Client: The target is a DUF4160 domain-containing protein from Bacteroidota, possibly just one domain: MFSYALLEPGCYYLIQEQENAPVTMVHIHVVSDYCMYVHRYGETEEMVWKKKSDPIFDIIELLSDHVVKDWQEVYNSTEGTYDYEEGED

My starting nanobody is: EVQLVESGGGLVQPGGSLRLSCAASDYNFHLYNMGWYRQAPGKGREFVAAIDLLGRTNYADSVKGRFTISRDNSKNTVYLQMNSLRAEDTAVYYCAASLVPRPSTKYWGQGTQVTVSS

Predicted starting complex, target first:
């Protein structure tokens, strides 16, 4: 079990917040004495304050700058395909 | 842009086996959740199997125990091993990829035909 205190500002991480949860991407923006302002990419995209003590089940990967750039290009692409028949991921 | 190319389809007898492959064009393949879907004539596209970036797998009830999804990130490839094939498995099989963490956006391959017939 880890916590948000382990995450560095400016960095992008793949994490699991809870056991058996979907993998999320988080980008650490602002760090204060007890909290962190985080851009959370999950089922929905949100900006959220997290306590440094908030738990993380697993820190899967710290993305290098090159991988972040490549990921952003695909993530922000408007040329993706659409779901057929209201399919799911 | 991610391009997906399926291969390995064909004609097979009931009870037979086929192994489908899907090659992806993105260097960061490990950031994708991958899946297989199929579409029989006159039906909608249905879920078959999925494997996430952690290697966790999920299967439609109709194929559980007969099909196995796997991935090889060093080859940018996902596989579907299909055993004990039945006539109702006849369909065009499509590879799908979703960039983590987007749940609903998928990239699709062109499809590969699987026909199970005597």
């Amino acid at each position: 079990m880890f916590s948000y205190a382990l995450l560095e500002p400016g960095c992008y991480y793949l994490i699991q917040e809870q056991e058996n949860a979907p993998v999320t991407m988080v980008h650490i923006h602002v760090v204060s004495d007890y909290c962190m302002y985080v851009h959370r990419y999950g089922e929905t995209e949100e900006m959220v304050w997290k306590k440094k003590s908030d738990p993380i089940f697993d820190i899967i990967e710290l993305l290098s700058d090159h991988v972040v750039k490549d990921w952003q290009e695909v993530y922000n692409s408007t040329e993706g395909t659409y779901d057929y028949e209201e399919g799911e991921d | 842009e991610v391009q997906l190319v399926e291969s390995g389809g064909g004609l097979v007898q009931p009870g037979g086996s086929l192994r489908l492959s899907c090659a992806a064009s993105d260097y960061n393949f490990h950031l994708y959740n991958m899946g297989w879907y199929r579409q029989a004539p006159g039906k909608g596209r249905e879920f078959v199997a999925a494997i996430d970036l952690l290697g966790r797998t999920n299967y439609a009830d109709s194929v559980k125990g007969r099909f196995t999804i796997s991935r090889d990130n060093s080859k940018n490839t996902v596989y579907l091993q299909m055993n004990s094939l039945r006539a109702e498995d006849t369909a065009v099989y499509y590879c799908a990829a979703s960039l983590v963490p987007r749940p609903s956006t998928k990239y699709w391959g062109q499809g590969t035909q699987v026909t199970v017939s005597s």

How does it sit?

Consultant: Nothing here is measured; all structures and effects on binding are model predictions. Numbering runs sequentially along each chain. The binder's CDR3 lies over target W71, V74 and Y75 and reaches T81 and D83. CDR2 rests on target V23 and I60, while CDR1 touches W71 and hydrogen-bonds to target D70 and E61.

Client: Take N28T, R56S and K106R. Binder N28 hydrogen-bonds to target D70 and R56 to the A21 backbone; K106 bonds to T81 and forms a salt bridge with D83.

Consultant: The calculation disfavors this candidate. T28 rests against target V67, S56 has no stable partner, and R106 keeps only the backbone bond to T81. The lost polar contacts probably add up. The start remains the working design.

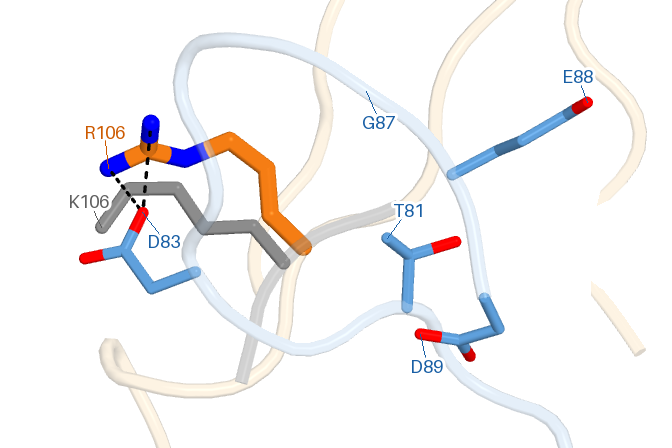
K106R near target T81 and D83, with the old side chain gray, the new one orange and target residues blue. The close-ups each come from a single predicted structure, whose polar contacts are dashed; a bond that most other predictions lack is treated as absent in the text.

Client: What about H30F, L53P and S98P? H30 hydrogen-bonds to target E61, L53 leans on V23, and S98 has no lasting contact.

Consultant: They are predicted to be severely damaging, with no reliable pose. Phenylalanine cannot replace histidine's hydrogen bond, and the prolines may distort their loops, but the blame cannot be divided.

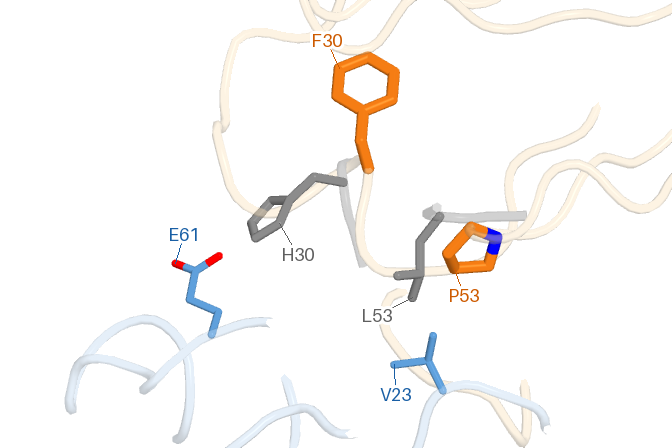
H30F and L53P with target V23 and E61.

Client: And L99A, R102Q and S104T in CDR3? L99 sits against target W71, V74 and Y75, R102 lies on Y75 and bonds to its backbone, and S104 grazes D83.

Consultant: Together they are predicted to destabilize the complex greatly, and its arrangement becomes uncertain. Shorter side chains at 99 and 102 plausibly leave that hydrophobic patch uncovered.

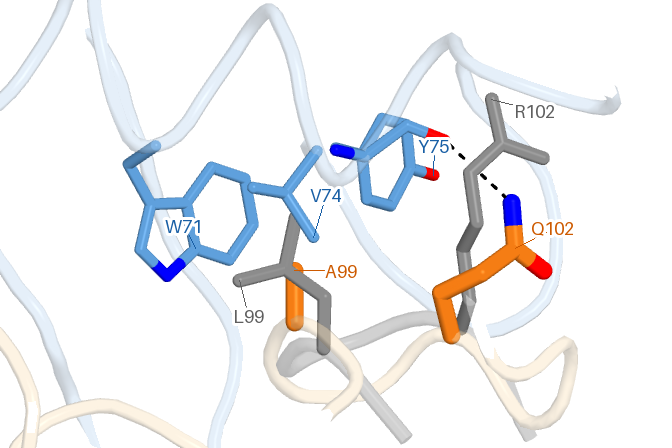
L99A and R102Q with target W71, V74 and Y75.

Client: Consider R56N with T105K. R56 in CDR2 bonds to the target's A21 backbone, and T105 in CDR3 only brushes T81.

Consultant: The pair is predicted to be beneficial and becomes the working design. N56 finds no regular partner, but K105 hydrogen-bonds to the backbone of target S77 and E79 and lies against Y82. Binder R102 adds a bond to Y75. Lysine's reach and positive charge plausibly suit this acidic loop, though neither edit appears alone.

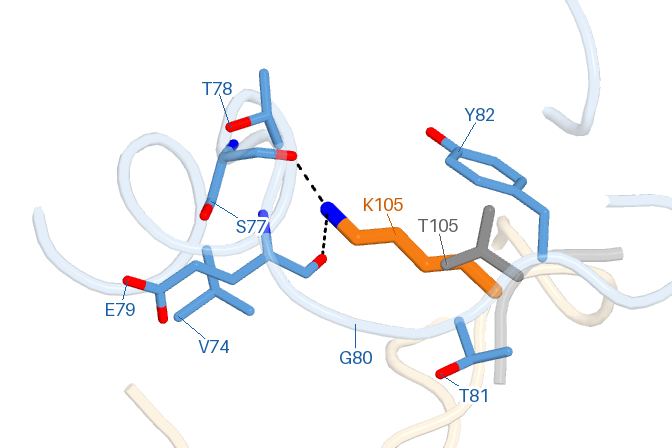
T105K beside target S77, E79, T81 and Y82.

Client: How does P103M fare? That CDR3 proline just skims target E43 and D83.

Consultant: It is strongly disfavored. M103 settles on target Y75, but the pose shifts, and binder N28 and H30 lose their bonds to D70 and E61. Proline may matter here for shaping the loop.

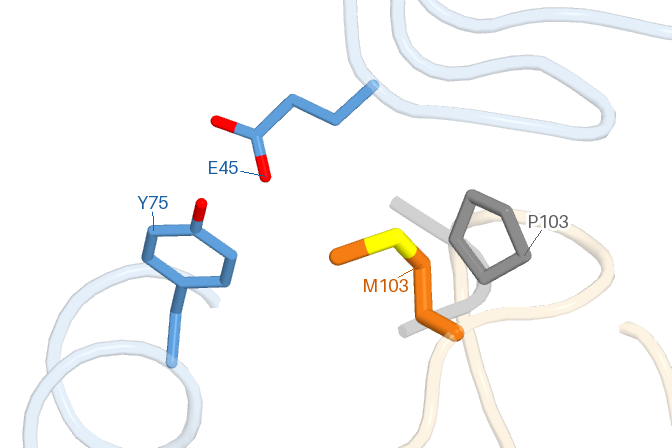
P103M near target E45 and Y75, with the old binder laid onto the new pose.

Client: What about P101G? In the working design, P101 presses against target M25, Y41, G42, W71 and Y75.

Consultant: This edit is predicted to be advantageous and is carried forward. G101 only grazes target Y41, G42 and Y75, and binder S104 loses a bond to E43, but V100 now reaches target L14. Glycine may relieve crowding or let the loop settle better, so fewer contacts need not mean a poorer fit.

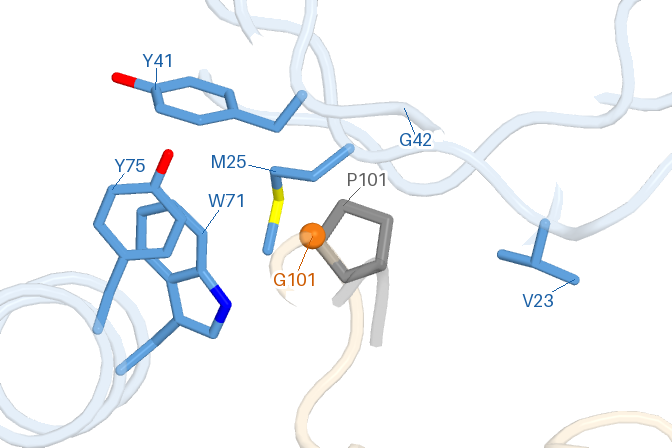
P101G among target M25, Y41, G42, W71 and Y75.

Client: And Y107R, where the CDR3 tyrosine covers target V74, E79 and G80?

Consultant: The prediction is deleterious. R107 makes only glancing contact with target V74 and S77. Despite the acidic surroundings, a broad ring apparently serves better here than a positive charge.

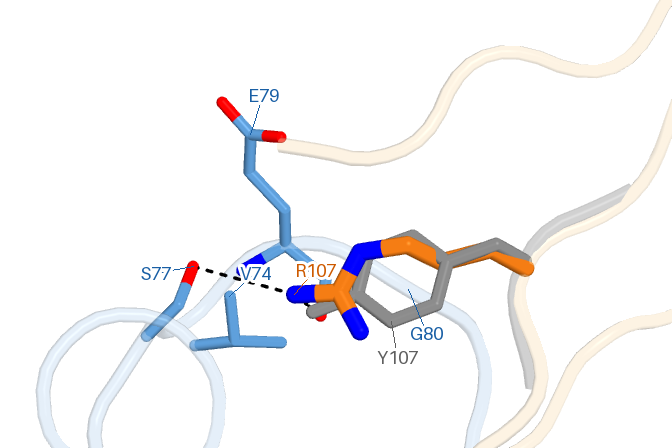
Y107R with target V74, S77, E79 and G80.

Client: Suppose we combine N28T, G101P and K105L. N28 bonds to target D70, and G101 skims Y41, G42 and Y75. K105 bonds to the S77 and E79 backbone and lies along E79, G80 and Y82.

Consultant: That candidate is predicted to be highly damaging. T28 and L105 trade hydrogen bonds for packing, against target V67 and D70 and against G80, T81 and Y82 respectively. With proline back, binder V100 loses target L14. Undoing the glycine edit probably contributes, along with the missing bonds.

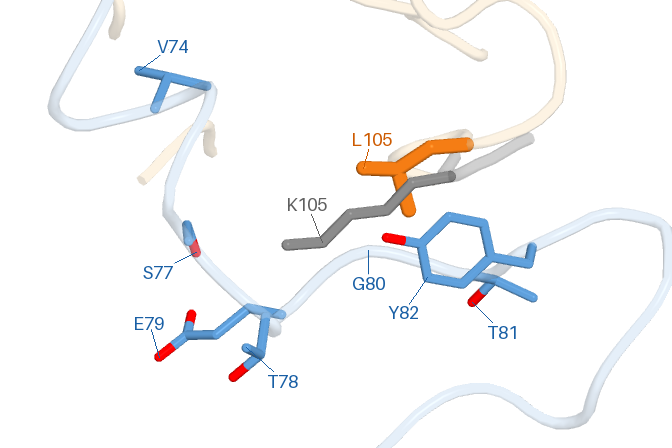
K105L beside target S77, E79, G80, T81 and Y82.

Client: What does L31I do? The CDR1 leucine rests on target W71.

Consultant: The calculation disfavors it heavily. I31 still touches W71 and adds target V67, while CDR3 gains bonds to E43 but loses contact with L14 and G80. These contacts hardly explain so large a penalty; branching nearer the backbone may fit poorly.

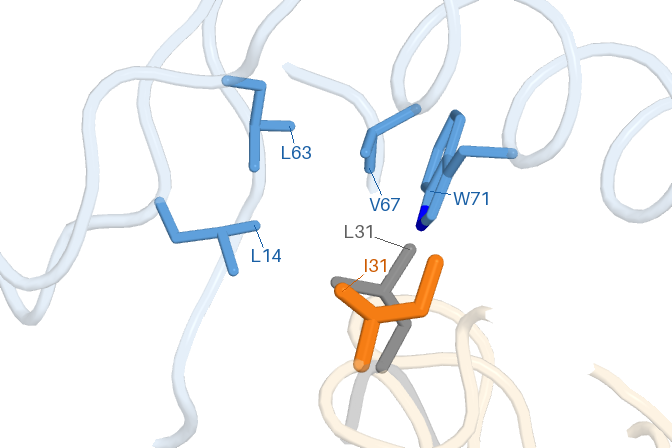
L31I with target L14, L63, V67 and W71.

Client: Then L99W, at the leucine lying on target W71, V74 and Y75?

Consultant: A large destabilization is predicted, and no dependable pose emerges. Tryptophan is hydrophobic too, but probably too bulky for this spot.

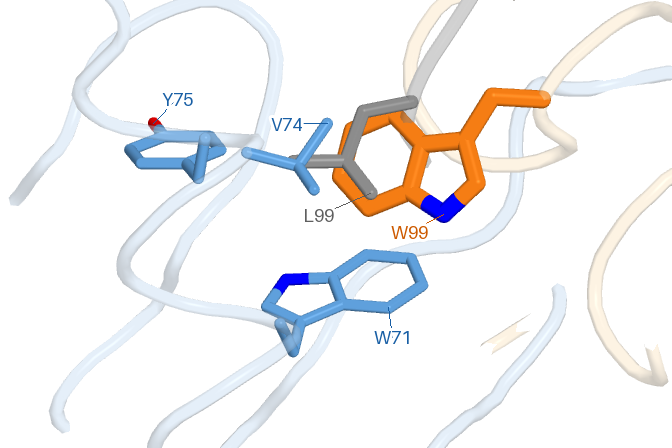
L99W with target W71, V74 and Y75.

Client: How about L53V, L54I and G101Q? L53 lightly touches target L14 and V23, L54 lies on Q16, V23 and I60, and G101 grazes Y41, G42 and Y75.

Consultant: The set is predicted to be deleterious. V53 and I54 pack only against target V23. Q101 fills the space by M25, Y41 and Y75 and bonds to W71 and E43, but binder V100 loses its L14 contact and W71 bond, and N28 its D70 bond. Filling that space may displace V100, though the CDR2 edits could also cost something.

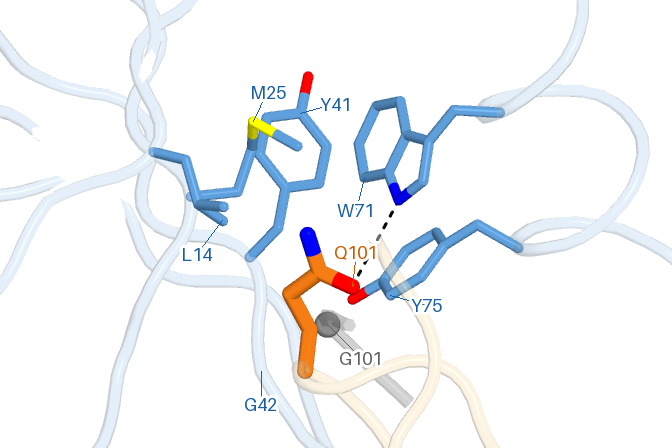
G101Q among target L14, M25, Y41, G42, W71 and Y75.

Client: And L31F, replacing the leucine on target W71 with a ring?

Consultant: It is predicted to be very damaging, leaving the binder without a credible placement. As with isoleucine, being hydrophobic seems insufficient without leucine's shape.

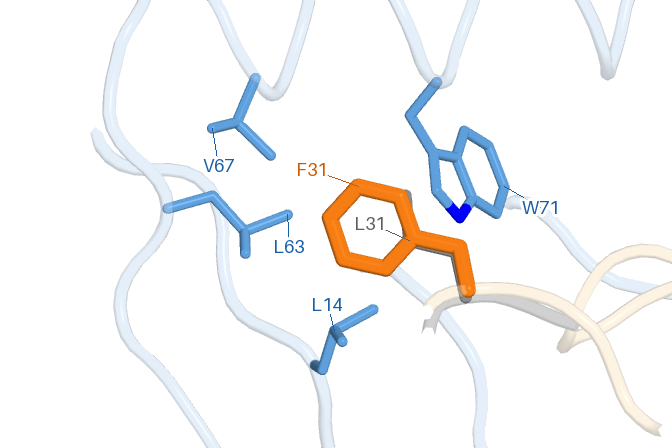
L31F with target L14, L63, V67 and W71.

Client: What of K105L alone? The lysine bonds to the backbone of target S77 and E79 and lies along E79, G80 and Y82.

Consultant: It is disfavored. L105 packs against target G80, T81 and Y82 but cannot make lysine's hydrogen bonds, and binder V100 loses target V23. This suggests that the charged tip matters as well as the hydrocarbon stem.

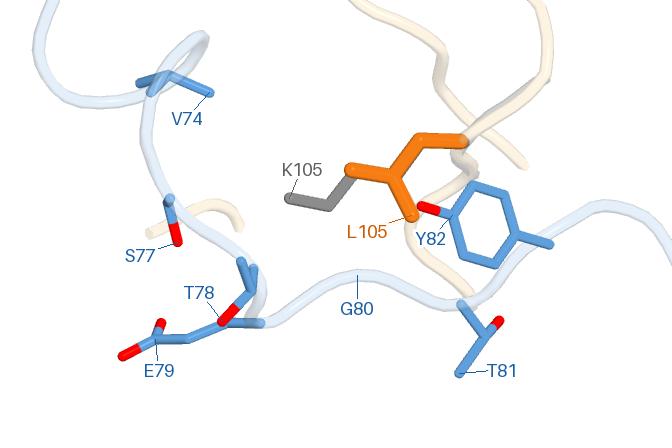
K105L with target S77, E79, G80, T81 and Y82.

Client: Take L31F, L99I and R102F together. L31 touches target W71, L99 covers W71, V74 and Y75, and R102 lies on Y75 and bonds to its backbone and to Y82.

Consultant: They are predicted to destabilize the complex severely, with no trustworthy pose. L31F does that alone, so we learn little about the other edits, although phenylalanine cannot supply arginine's hydrogen bonds.

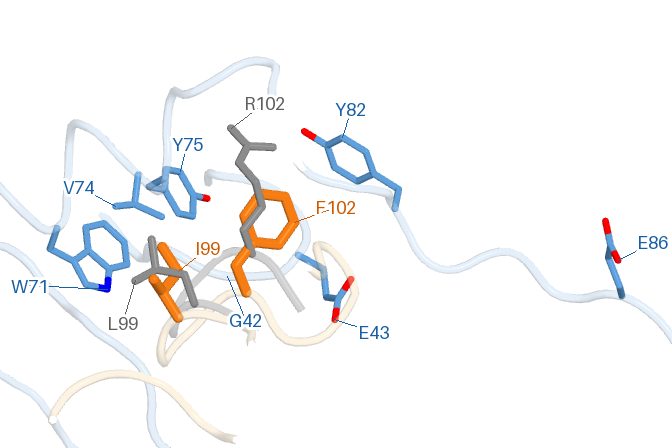
R102F and L99I with target W71, V74, Y75 and Y82.

Client: What about N56R, S104N and K106Y? N56 has no steady partner. S104 and K106 pair backbone to backbone with target D83 and T81 respectively, and K106 also forms a salt bridge with D83.

Consultant: The calculation favors this candidate, which becomes the working design. R56 regains its bond to the target's A21 backbone. N104 and Y106 keep the backbone pairing, and the tyrosine lies against D83. The restored bond and ring packing may outweigh the lost salt bridge, but no single edit can take the credit.

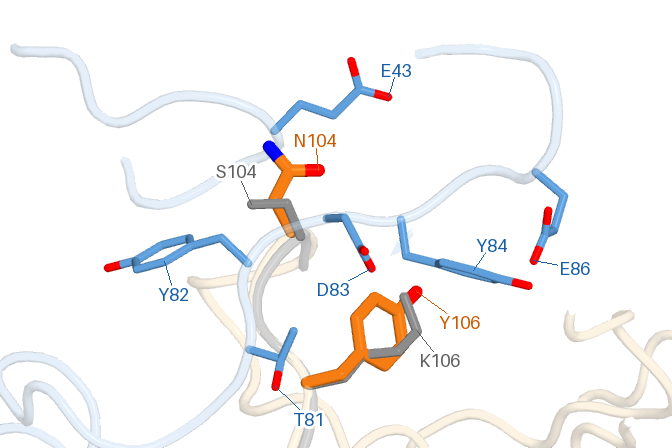
S104N and K106Y with target E43, T81, Y82 and D83.

Client: And D26S with L31N in CDR1? D26 brushes target V74, and L31 rests on W71.

Consultant: The pair is predicted to be strongly deleterious, and the pose is unresolved. A polar asparagine against W71 is the likelier cause, given that position's sensitivity, but D26S may contribute.

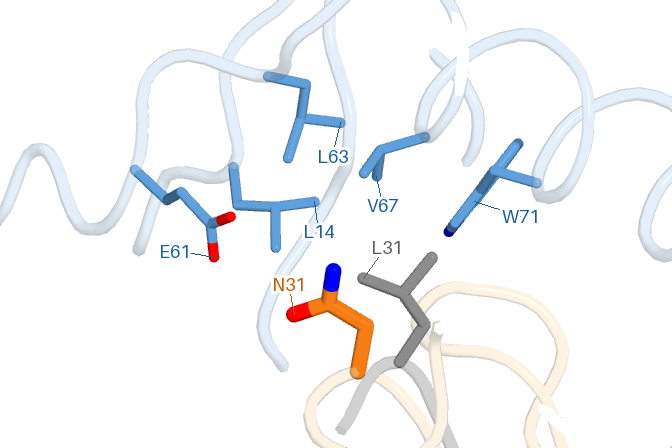
L31N with target L14, E61, L63, V67 and W71.

Client: Which design comes out best overall?

Consultant: The working design, carrying P101G, S104N, T105K and K106Y, with R56 restored. The calculation strongly favors it over the start and models its interface with confidence. Its sequence is: EVQLVESGGGLVQPGGSLRLSCAASDYNFHLYNMGWYRQAPGKGREFVAAIDLLGRTNYADSVKGRFTISRDNSKNTVYLQMNSLRAEDTAVYYCAASLVGRPNKYYWGQGTQVTVSS

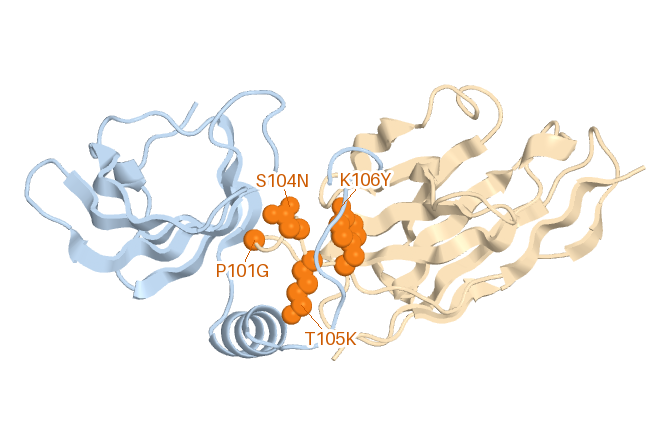
The final complex, with the target pale blue, the binder pale orange and side chains that differ from the start as orange spheres.

Client: So what does this target want from a binder?

Consultant: The predictions favor closely fitted hydrophobic cover on target W71, V74 and Y75: leucines at binder 31 and 99, with R102 lying along Y75. They favor glycine at 101, which may let V100 reach target L14, and proline at 103. Along the target loop from S77 to D83, they favor lysine at 105 for its hydrogen bonds, tyrosine at 107 for packing, and backbone pairing through 104 and 106.

At the edges, the best design keeps leucines 53 and 54 on target V23, and hydrogen bonds from binder N28, H30 and R56 to target D70, E61 and A21, although edits there come only in combinations. The predictions argue against reshaping 31, enlarging 99, refilling 101, putting methionine at 103, or trading the charge at 105 for leucine and the ring at 107 for arginine.